The target is a YdhG-like domain-containing protein from Parapedobacter, and its binding site spans several strands, the loops around them and a neighboring helix. The binder is a 116-residue nanobody (VHH). Nothing has been measured: all structures and effects on binding are computed.

Target sequence: MESAKKTSFNNVDEYLASVADAKQRSILERVRTTIKRTVPDAEETISYQMPAYRYHGILLYFAAWKNHWGLYPASNSIKETFRDELAHYKQTKGAIQFPWDDPFPDALLIKLIKKRVEENRTATQVNGAANFKTKK

Starting nanobody sequence: QLQLVESGGGLVQAGGSLRLSCTASGSTYNMGWFRQGPGKEREFVAVILGDAGFTYYVDSVKGRFTISRDNAKNTLYLQMNSLKSEDTAVYYCAAESPRSFDPKYWGKGTRVTVSS

This is the structural model for those sequences.
């Protein structure tokens, strides 16, 4: 039993160190590694007490909970695109829940990250095309 | 620059309710509430993430506070019920723009005082 839970973190290393269960910590480090390998240029930080990633805007967050880790945001487009792959995971508004005891979802996680990259790039291209003047 | 203006703070008796509002001057992505009590560091209260609308609360306010937003009005709300003296604080609205890597933007705050 932890005597006190740290509620603010300067970086993801501190966040992971606060997770007392070694198996859960290892799973979250694997989530972190998968994000960094998939999107090497993503900025890693802490936001809203959660590990957060930025790549052409907010990319995603993940967090530890008692019985699962969560991935955010889970847009309607993500839920529609990956409906079959997500069918057995609990989905709440804007979130996907991955039980600690399930096999690590390597391929699915990569697909979800790439979909978020695509969503961010599409939003940036639309905004850039509307407001950008090339050369001059 | 994104500007955030909070309102709705005031004096309320313990057990009472208040609704805070925060109006943004432009489009936002993530929006949240933080608070700073007397002699304390600013702490996270609640966030609503992006268009998907995931909400997350600090444990001490779960079941009592509800965060929501009206994207058409660029307005964030915090419905605070069953208020306690420890909820006394200046409440700050925070937001992130969908278009930039800019740091989180902050309002000036609105004071909530819960009397026993």
């Amino acid at each position: 039993m932890e005597s006190a839970k740290k509620t603010s973190f300067n970086n993801v290393d501190e966040y992971l160190a606060s997770v007392a269960d070694a198996k859960q910590r290892s799973i979250l480090e694997r989530v972190r590694t998968t994000i960094k390998r998939t999107v090497p240029d993503a900025e890693e930080t802490i936001s809203y007490q959660m590990p957060a990633y930025r790549y052409h805007g907010i990319l995603l967050y993940f967090a530890a909970w008692k019985n699962h880790w969560g991935l955010y945001p889970a847009s309607n487009s993500i839920k529609e695109t990956f409906r079959d792959e997500l069918a057995h995971y609990k989905q709440t508004k804007g979130a996907i829940q991955f039980p600690w005891d399930d096999p690590f979802p390597d391929a699915l996680l990569i697909k979800l990250i790439k979909k978020r990259v695509e969503e961010n790039r599409t939003a940036t291209q639309v905004n850039g095309a509307a407001n950008f003047k090339t050369k001059k | 620059q994104l500007q955030l203006v909070e309102s709705g703070g005031g004096l309320v008796q313990a057990g009472g309710s208040l609704r805070l509002s925060c109006t943004a001057s432009g489009s936002t992505y993530n929006m949240g509430w933080f608070r700073q009590g007397p002699g304390k560091e600013r702490e996270f209260v609640a966030v609503i993430l992006g268009d998907a609308g995931f909400t997350y609360y600090v444990d001490s306010v779960k079941g009592r506070f509800t965060i929501s937003r009206d994207n058409a009005k660029n307005t964030l709300y915090l419905q605070m019920n069953s208020l306690k003296s420890e909820d006394t604080a200046v409440y700050y609205c925070a937001a992130e723009s969908p278009r930039s890597f800019d740091p989180k933007y902050w309002g000036k705050g609105t004071r909530v005082t819960v009397s026993s």

Residues are numbered sequentially along each chain, without an antibody scheme. In the starting complex, target Y48 lies against binder N30, F34, F44, V47, L49 and K104, while target Y61 forms hydrogen bonds with binder N30 and E96. Every mutation is in the binder, and each variant is built on and compared with the best design so far, called the template.

When Y29->G is introduced, the complex is predicted to be weaker. Binder Y29 rests against target I58, whereas glycine has no side chain and makes no lasting contact. The nanobody shifts, and its R99 and F101 lose contacts too, suggesting that the ring helps to position the binder.

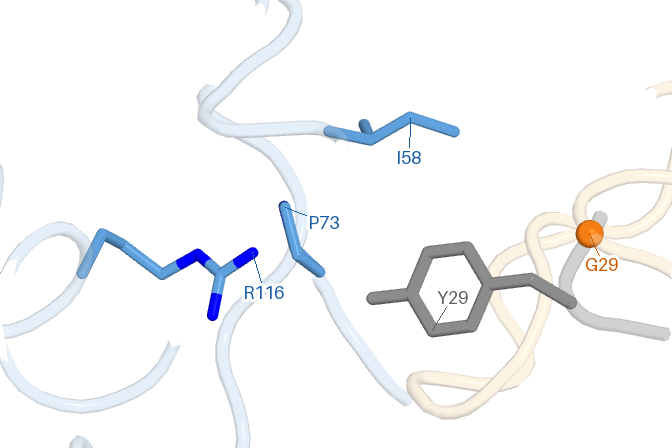
Y29->G is shown with target I58, P73 and R116, with the old side chain in gray, the new residue in orange and the target residues in blue. In every panel, a dashed line is a polar contact in that particular model; a bond that most other predictions lack is treated as absent in the text.

Once A52->G is introduced, the nanobody is expected to become a weaker binder. Alanine only grazes target A74, K93 and G94, and glycine forms a backbone-to-backbone hydrogen bond with G94. Elsewhere, binder E96 replaces K104 in bonding to target S47, and binder F101 leaves target G57. These rearrangements may outweigh the new backbone bond.

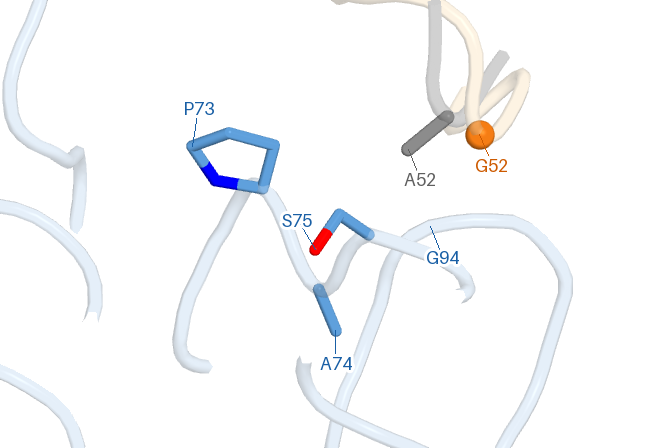
A52->G is shown beside target P73, A74, S75 and G94.

It seems that N30->L, when placed in the template, is strongly unfavorable to predicted binding. Asparagine lies against target Y48 and hydrogen-bonds to target Y61. With leucine, the nanobody cannot be placed reliably on the target. Leucine is similar in size but has no polar group, so the missing partner for the tyrosine hydroxyl is a plausible cause.

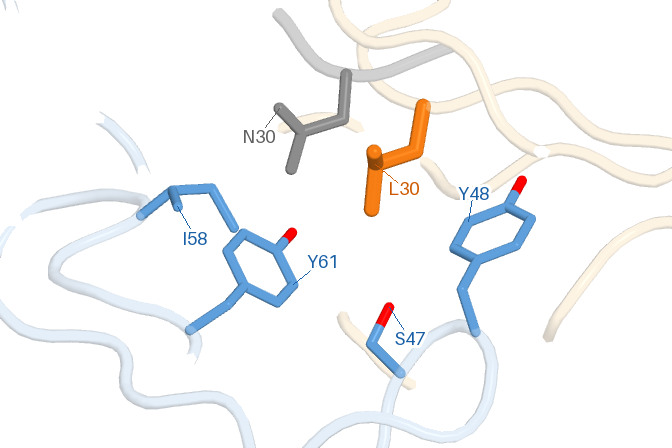
N30->L is shown with target S47, Y48, I58 and Y61.

The G53->R variant shows greatly reduced binding in the prediction. Glycine makes only glancing contact with target K93, and the arginine variant has no well-defined bound arrangement. A long cationic side chain could crowd this spot, repel the lysine or disturb a turn that relies on glycine's flexibility.

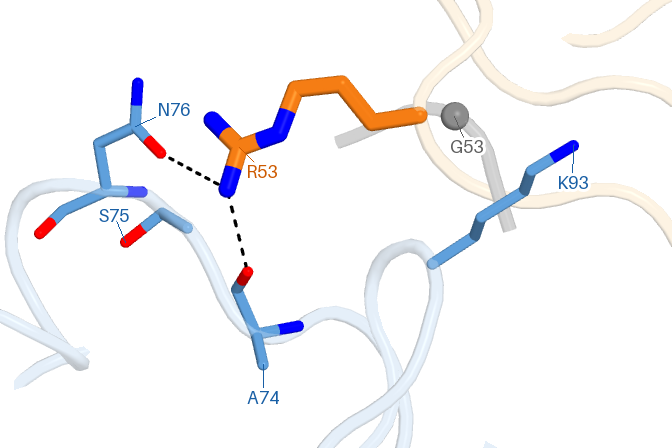
G53->R is shown near target A74, S75, N76 and K93.

Incorporating G53->T and K104->V is predicted to reduce affinity sharply. In the template, binder G53 skirts target K93, while binder K104 hydrogen-bonds to target S47 and lies along Y48. No dependable complex emerges for the variant. Threonine adds a branched side chain and valine cannot supply lysine's bond, so either could be responsible.

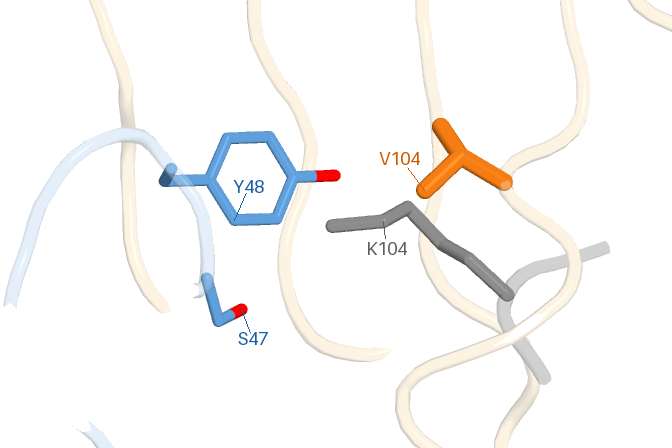
K104->V is shown with target S47 and Y48.

When N30->D is introduced, the modelled complex is tighter, and this variant becomes the template. Aspartate keeps the contact with target Y48 and the hydrogen bond to Y61, and now also packs against Y61. A carboxylate of nearly the same shape as the amide is probably a better acceptor for the tyrosine hydroxyl. The gain comes even though binder R99 leaves target N127 and binder F101 leaves target G57.

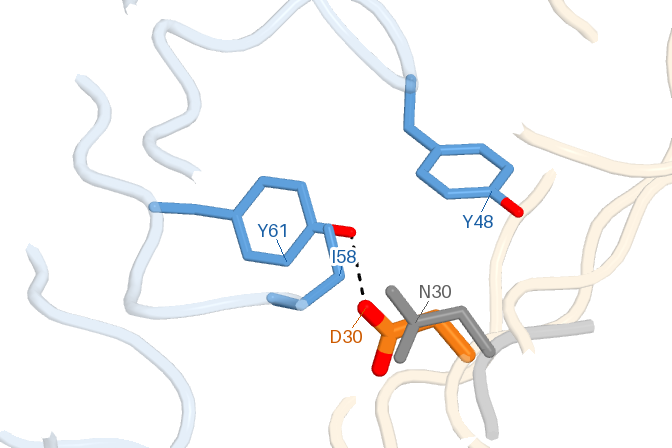
N30->D is shown among target Y48, I58 and Y61.

Once E96->Y is introduced, the nanobody is predicted to become a far weaker binder. In this template, glutamate forms a salt bridge with target R54 and touches I58. Tyrosine removes the charge and adds a bulky ring, either of which could explain why the variant has no convincing placement on the target.

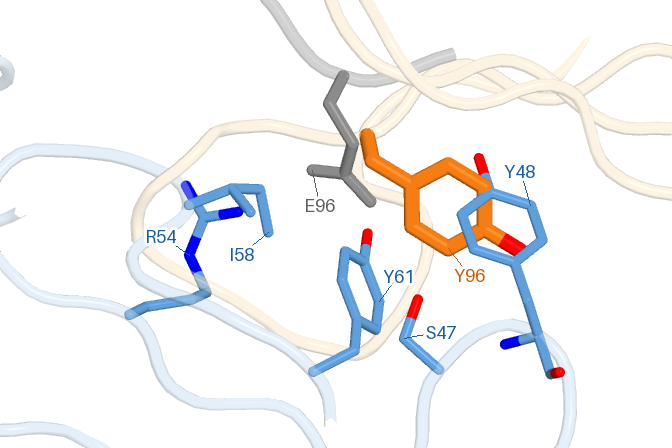
E96->Y is overlaid on the template's pose, with target S47, Y48, R54, I58 and Y61.

Placed in the template that now carries D30, A52->G appears favorable to predicted binding, and it is carried forward. Alanine's faint contacts with target A74, S75, K93 and G94 again give way to a backbone hydrogen bond with G94. This time nothing is lost elsewhere, and binder D51 gains contact with target P73. The same mutation fared worse alongside N30, so its value depends on the rest of the interface.

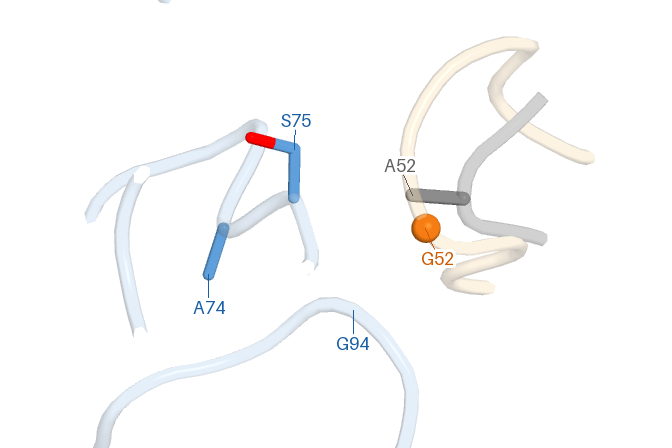
A52->G is shown with target A74, S75 and G94.

The variant with Y29->F and Y56->V shows much poorer computed binding. In the template, binder Y29 rests on target I58, and binder Y56 on target M50 and W65. The mutations remove a hydroxyl from the first and a whole ring from the second, and the binding geometry becomes uncertain. Their separate costs cannot be assigned.

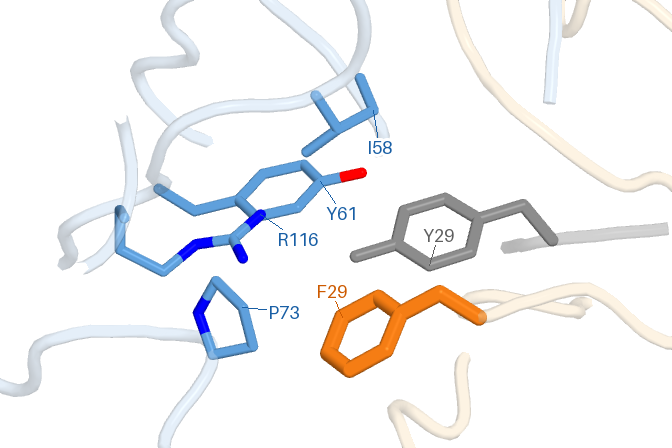
Y29->F is shown with target I58, Y61, P73 and R116.

Incorporating D30->Q is expected to reduce affinity greatly. Aspartate both touches and hydrogen-bonds to target Y61, whereas glutamine yields no reliable complex. Taken with the asparagine and leucine results, this suggests that the position needs a side chain that is both short and polar, preferably an acidic one.

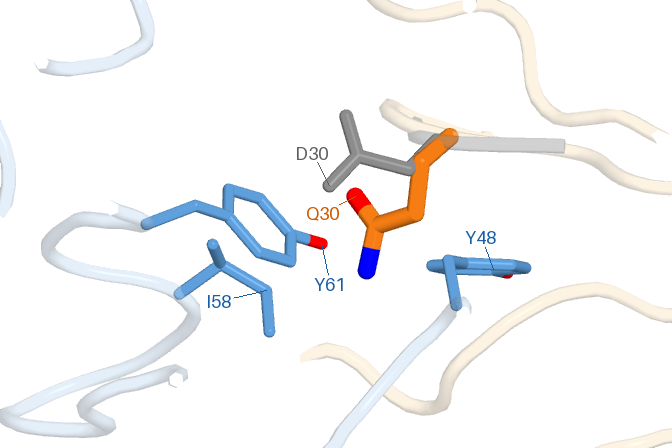
D30->Q is overlaid on the template's pose, with target Y48, I58 and Y61.

When D51->Y and K104->L are introduced, the predicted complex is far weaker. Tyrosine still lies against target P73 and S75, but aspartate's salt bridge with target R116 becomes simple packing. Leucine loses lysine's hydrogen bond to target S47 and only brushes Y48. The nanobody shifts and forms other hydrogen bonds, but the one between binder G52 and target G94 breaks. Removing either charged side chain could contribute to the decline.

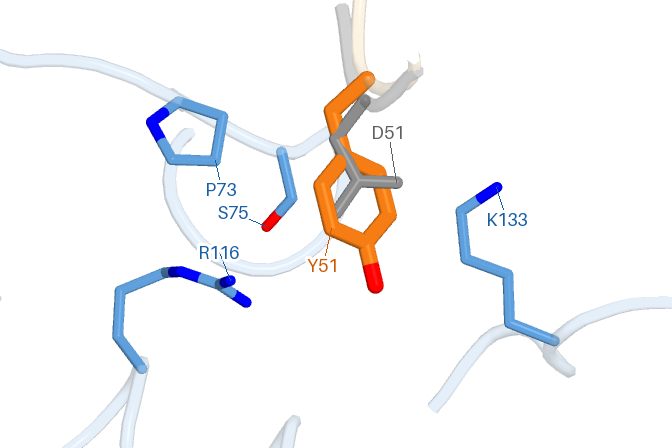
D51->Y is shown with target P73, S75, R116 and K133.

Once F101->P is introduced, the nanobody is modelled as a tighter binder, and the mutation joins the template. Phenylalanine scarcely reaches target T124, whereas the proline backbone hydrogen-bonds to target R54. Binder K104 also regains contact with target Y48. Replacing the little-used ring may let the loop present its backbone to the arginine.

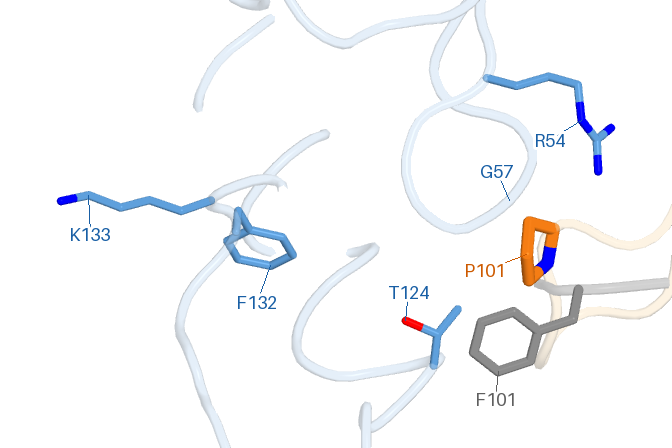
F101->P is shown with target R54, G57, T124, F132 and K133.

It seems that P98->R and P101->Q together are favorable to predicted binding, and both are kept. Binder P98 has no stable contact, but arginine reaches the target helix, hydrogen-bonding to N120 and lying against N120 and A123, despite the nearby positive charge of target R116. Glutamine keeps the backbone bond to target R54, which therefore does not require proline, and adds contact with H56. Binder L49 also meets target P73. Neither mutation can be credited alone.

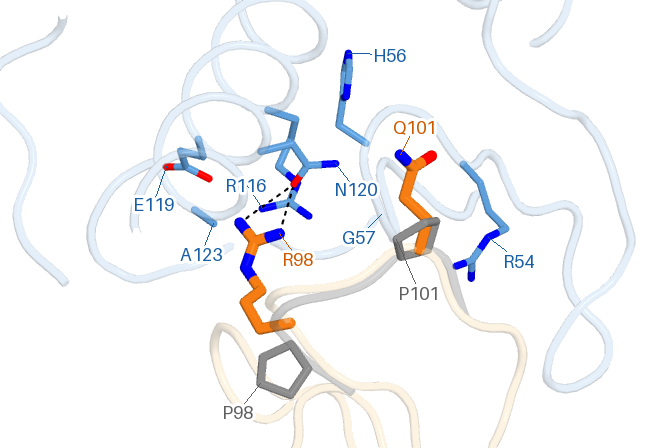
P98->R and P101->Q are shown with target R54, H56, R116, N120 and A123.

The V47->R variant shows severely reduced binding in the prediction. Valine belongs to the hydrophobic patch that receives target Y48, and with arginine no trustworthy bound structure is obtained. A long, charged side chain probably fits poorly where a compact nonpolar one meets the aromatic ring.

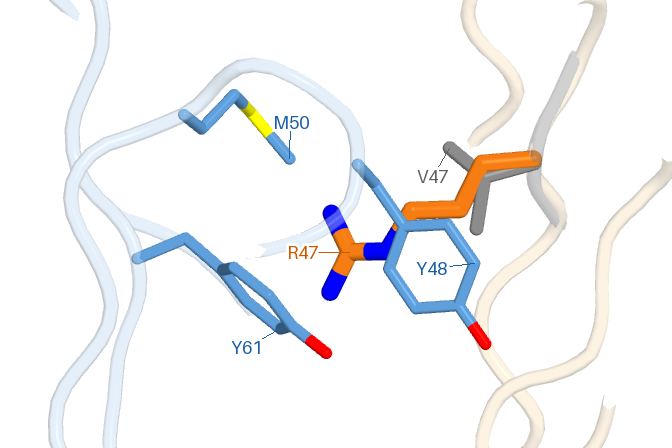
V47->R is overlaid on the template's pose, with target Y48, M50 and Y61.

Incorporating E96->A is predicted to reduce affinity. Here glutamate hydrogen-bonds to target Y48 and lies against Y48 and I58, while alanine holds no consistent contact. The nanobody moves, gaining packing against target Y48, M50 and A63, but binder Y29 parts from target I58 and R116, and binder D30 loses its bond to target Y61. As tyrosine also fares poorly, glutamate's particular combination of reach and charge seems to matter.

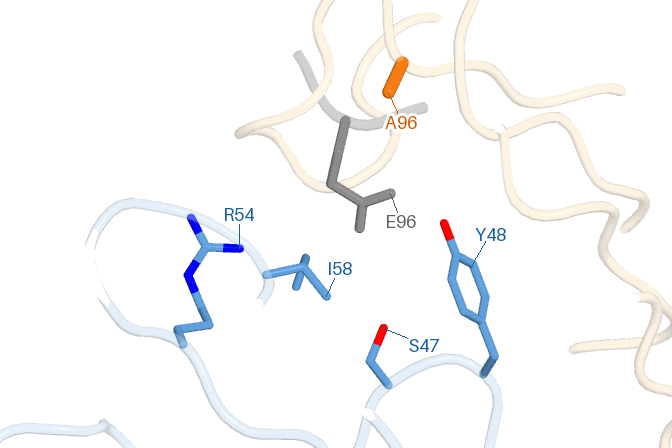
E96->A is shown with target S47, Y48, R54 and I58.

When F54->Y is introduced, the computed complex is weaker. Both rings sit against target Y72, G94 and A95, so the local contacts do not explain the result. Farther away, binder E96 trades its hydrogen bond to target Y48 for a salt bridge with target R54, and binder R98 and Q101 lose packing against target N120 and H56, respectively.

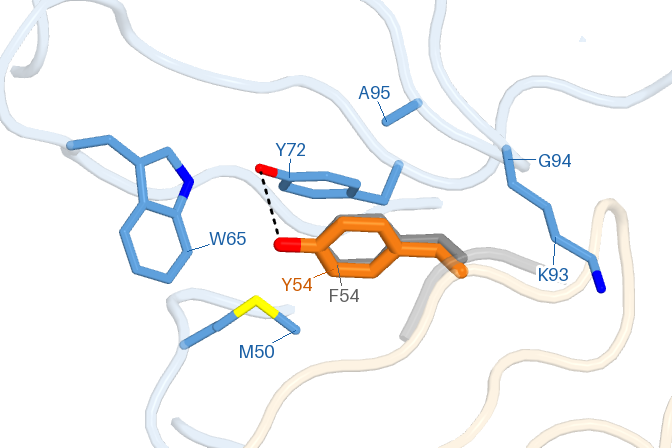
F54->Y is shown with target M50, W65, Y72, K93, G94 and A95.

Once S100->G is introduced, the nanobody is predicted to bind about as tightly as before, and the template keeps its serine. Serine lightly touches target R54 and G57. Glycine forms a backbone hydrogen bond to R54 while binder Q101 loses its own, an exchange that plausibly cancels out.

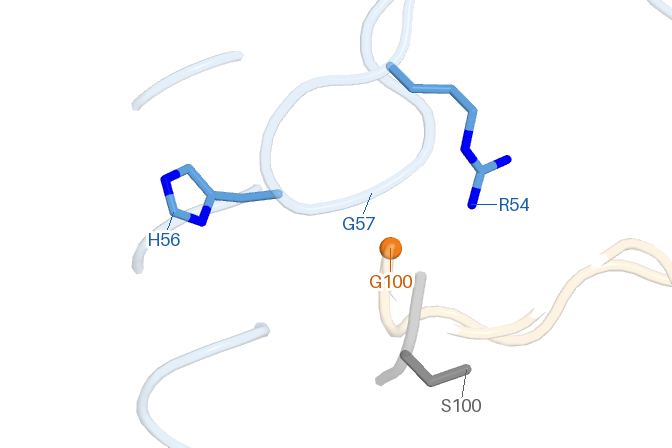
S100->G is shown with target R54, H56 and G57, with the template overlaid on the variant's pose.

The variant with R99->A and Q101->G shows reduced binding in the prediction. Arginine only skims target A123 and V126, whereas alanine forms a backbone-to-backbone hydrogen bond with target I58. Glycine bonds through its backbone to target S47 as well as R54, but gives up glutamine's contact with H56. As with E96->A, the nanobody shifts, separating binder Y29 from target I58 and R116 and breaking the bond from binder D30 to target Y61. The added backbone bonds apparently do not repay these losses, though the share of each mutation is unknown.

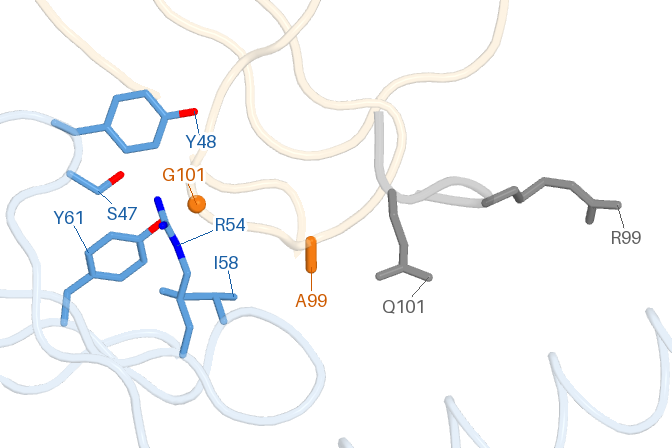
R99->A and Q101->G are shown with target S47, Y48, R54, I58 and Y61, with the template overlaid on the variant's pose.

The best design overall carries N30->D, A52->G, P98->R and F101->Q relative to the start. It is predicted to bind far better than the starting nanobody, and its interface is modelled with confidence.

Final nanobody sequence: QLQLVESGGGLVQAGGSLRLSCTASGSTYDMGWFRQGPGKEREFVAVILGDGGFTYYVDSVKGRFTISRDNAKNTLYLQMNSLKSEDTAVYYCAAESRRSQDPKYWGKGTRVTVSS

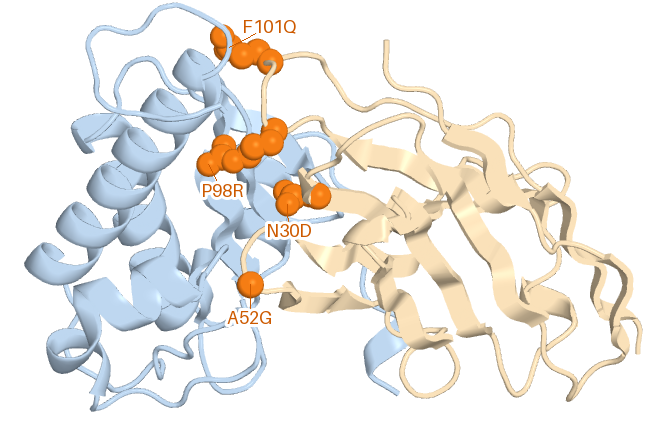
The final complex is shown with the target in pale blue, the binder in pale orange and the side chains that differ from the start as orange spheres.

The predictions favor a binder that surrounds the target's aromatic residues with nonpolar surface. Binder F34, F44 and V47 receive target Y48, binder L49 meets target Y61 and P73, binder F54 covers target Y72, G94 and A95, and binder Y56 rests on target W65. Around this packing they favor precisely sized polar groups on the binder: aspartate at 30 for target Y61, glutamate at 96 for target Y48 and I58, and tyrosine at 29 for target I58 and R116.

With binder D30 present, glycine is preferred at 52, where the backbone pairs with target G94. At binder position 101, proline or glutamine permits a backbone bond to target R54. Binder D51, R98 and K104 add polar links to target R116, N120 and S47, respectively, although the evidence for each comes only from paired mutations.

The predictions disfavor a nonpolar or longer side chain at binder position 30, arginine at 47 or 53, an added hydroxyl at 54, glycine at 29, and alanine or tyrosine at 96. They also disfavor gaining new contacts at the price of pulling binder Y29 and D30 away from their partners on the target.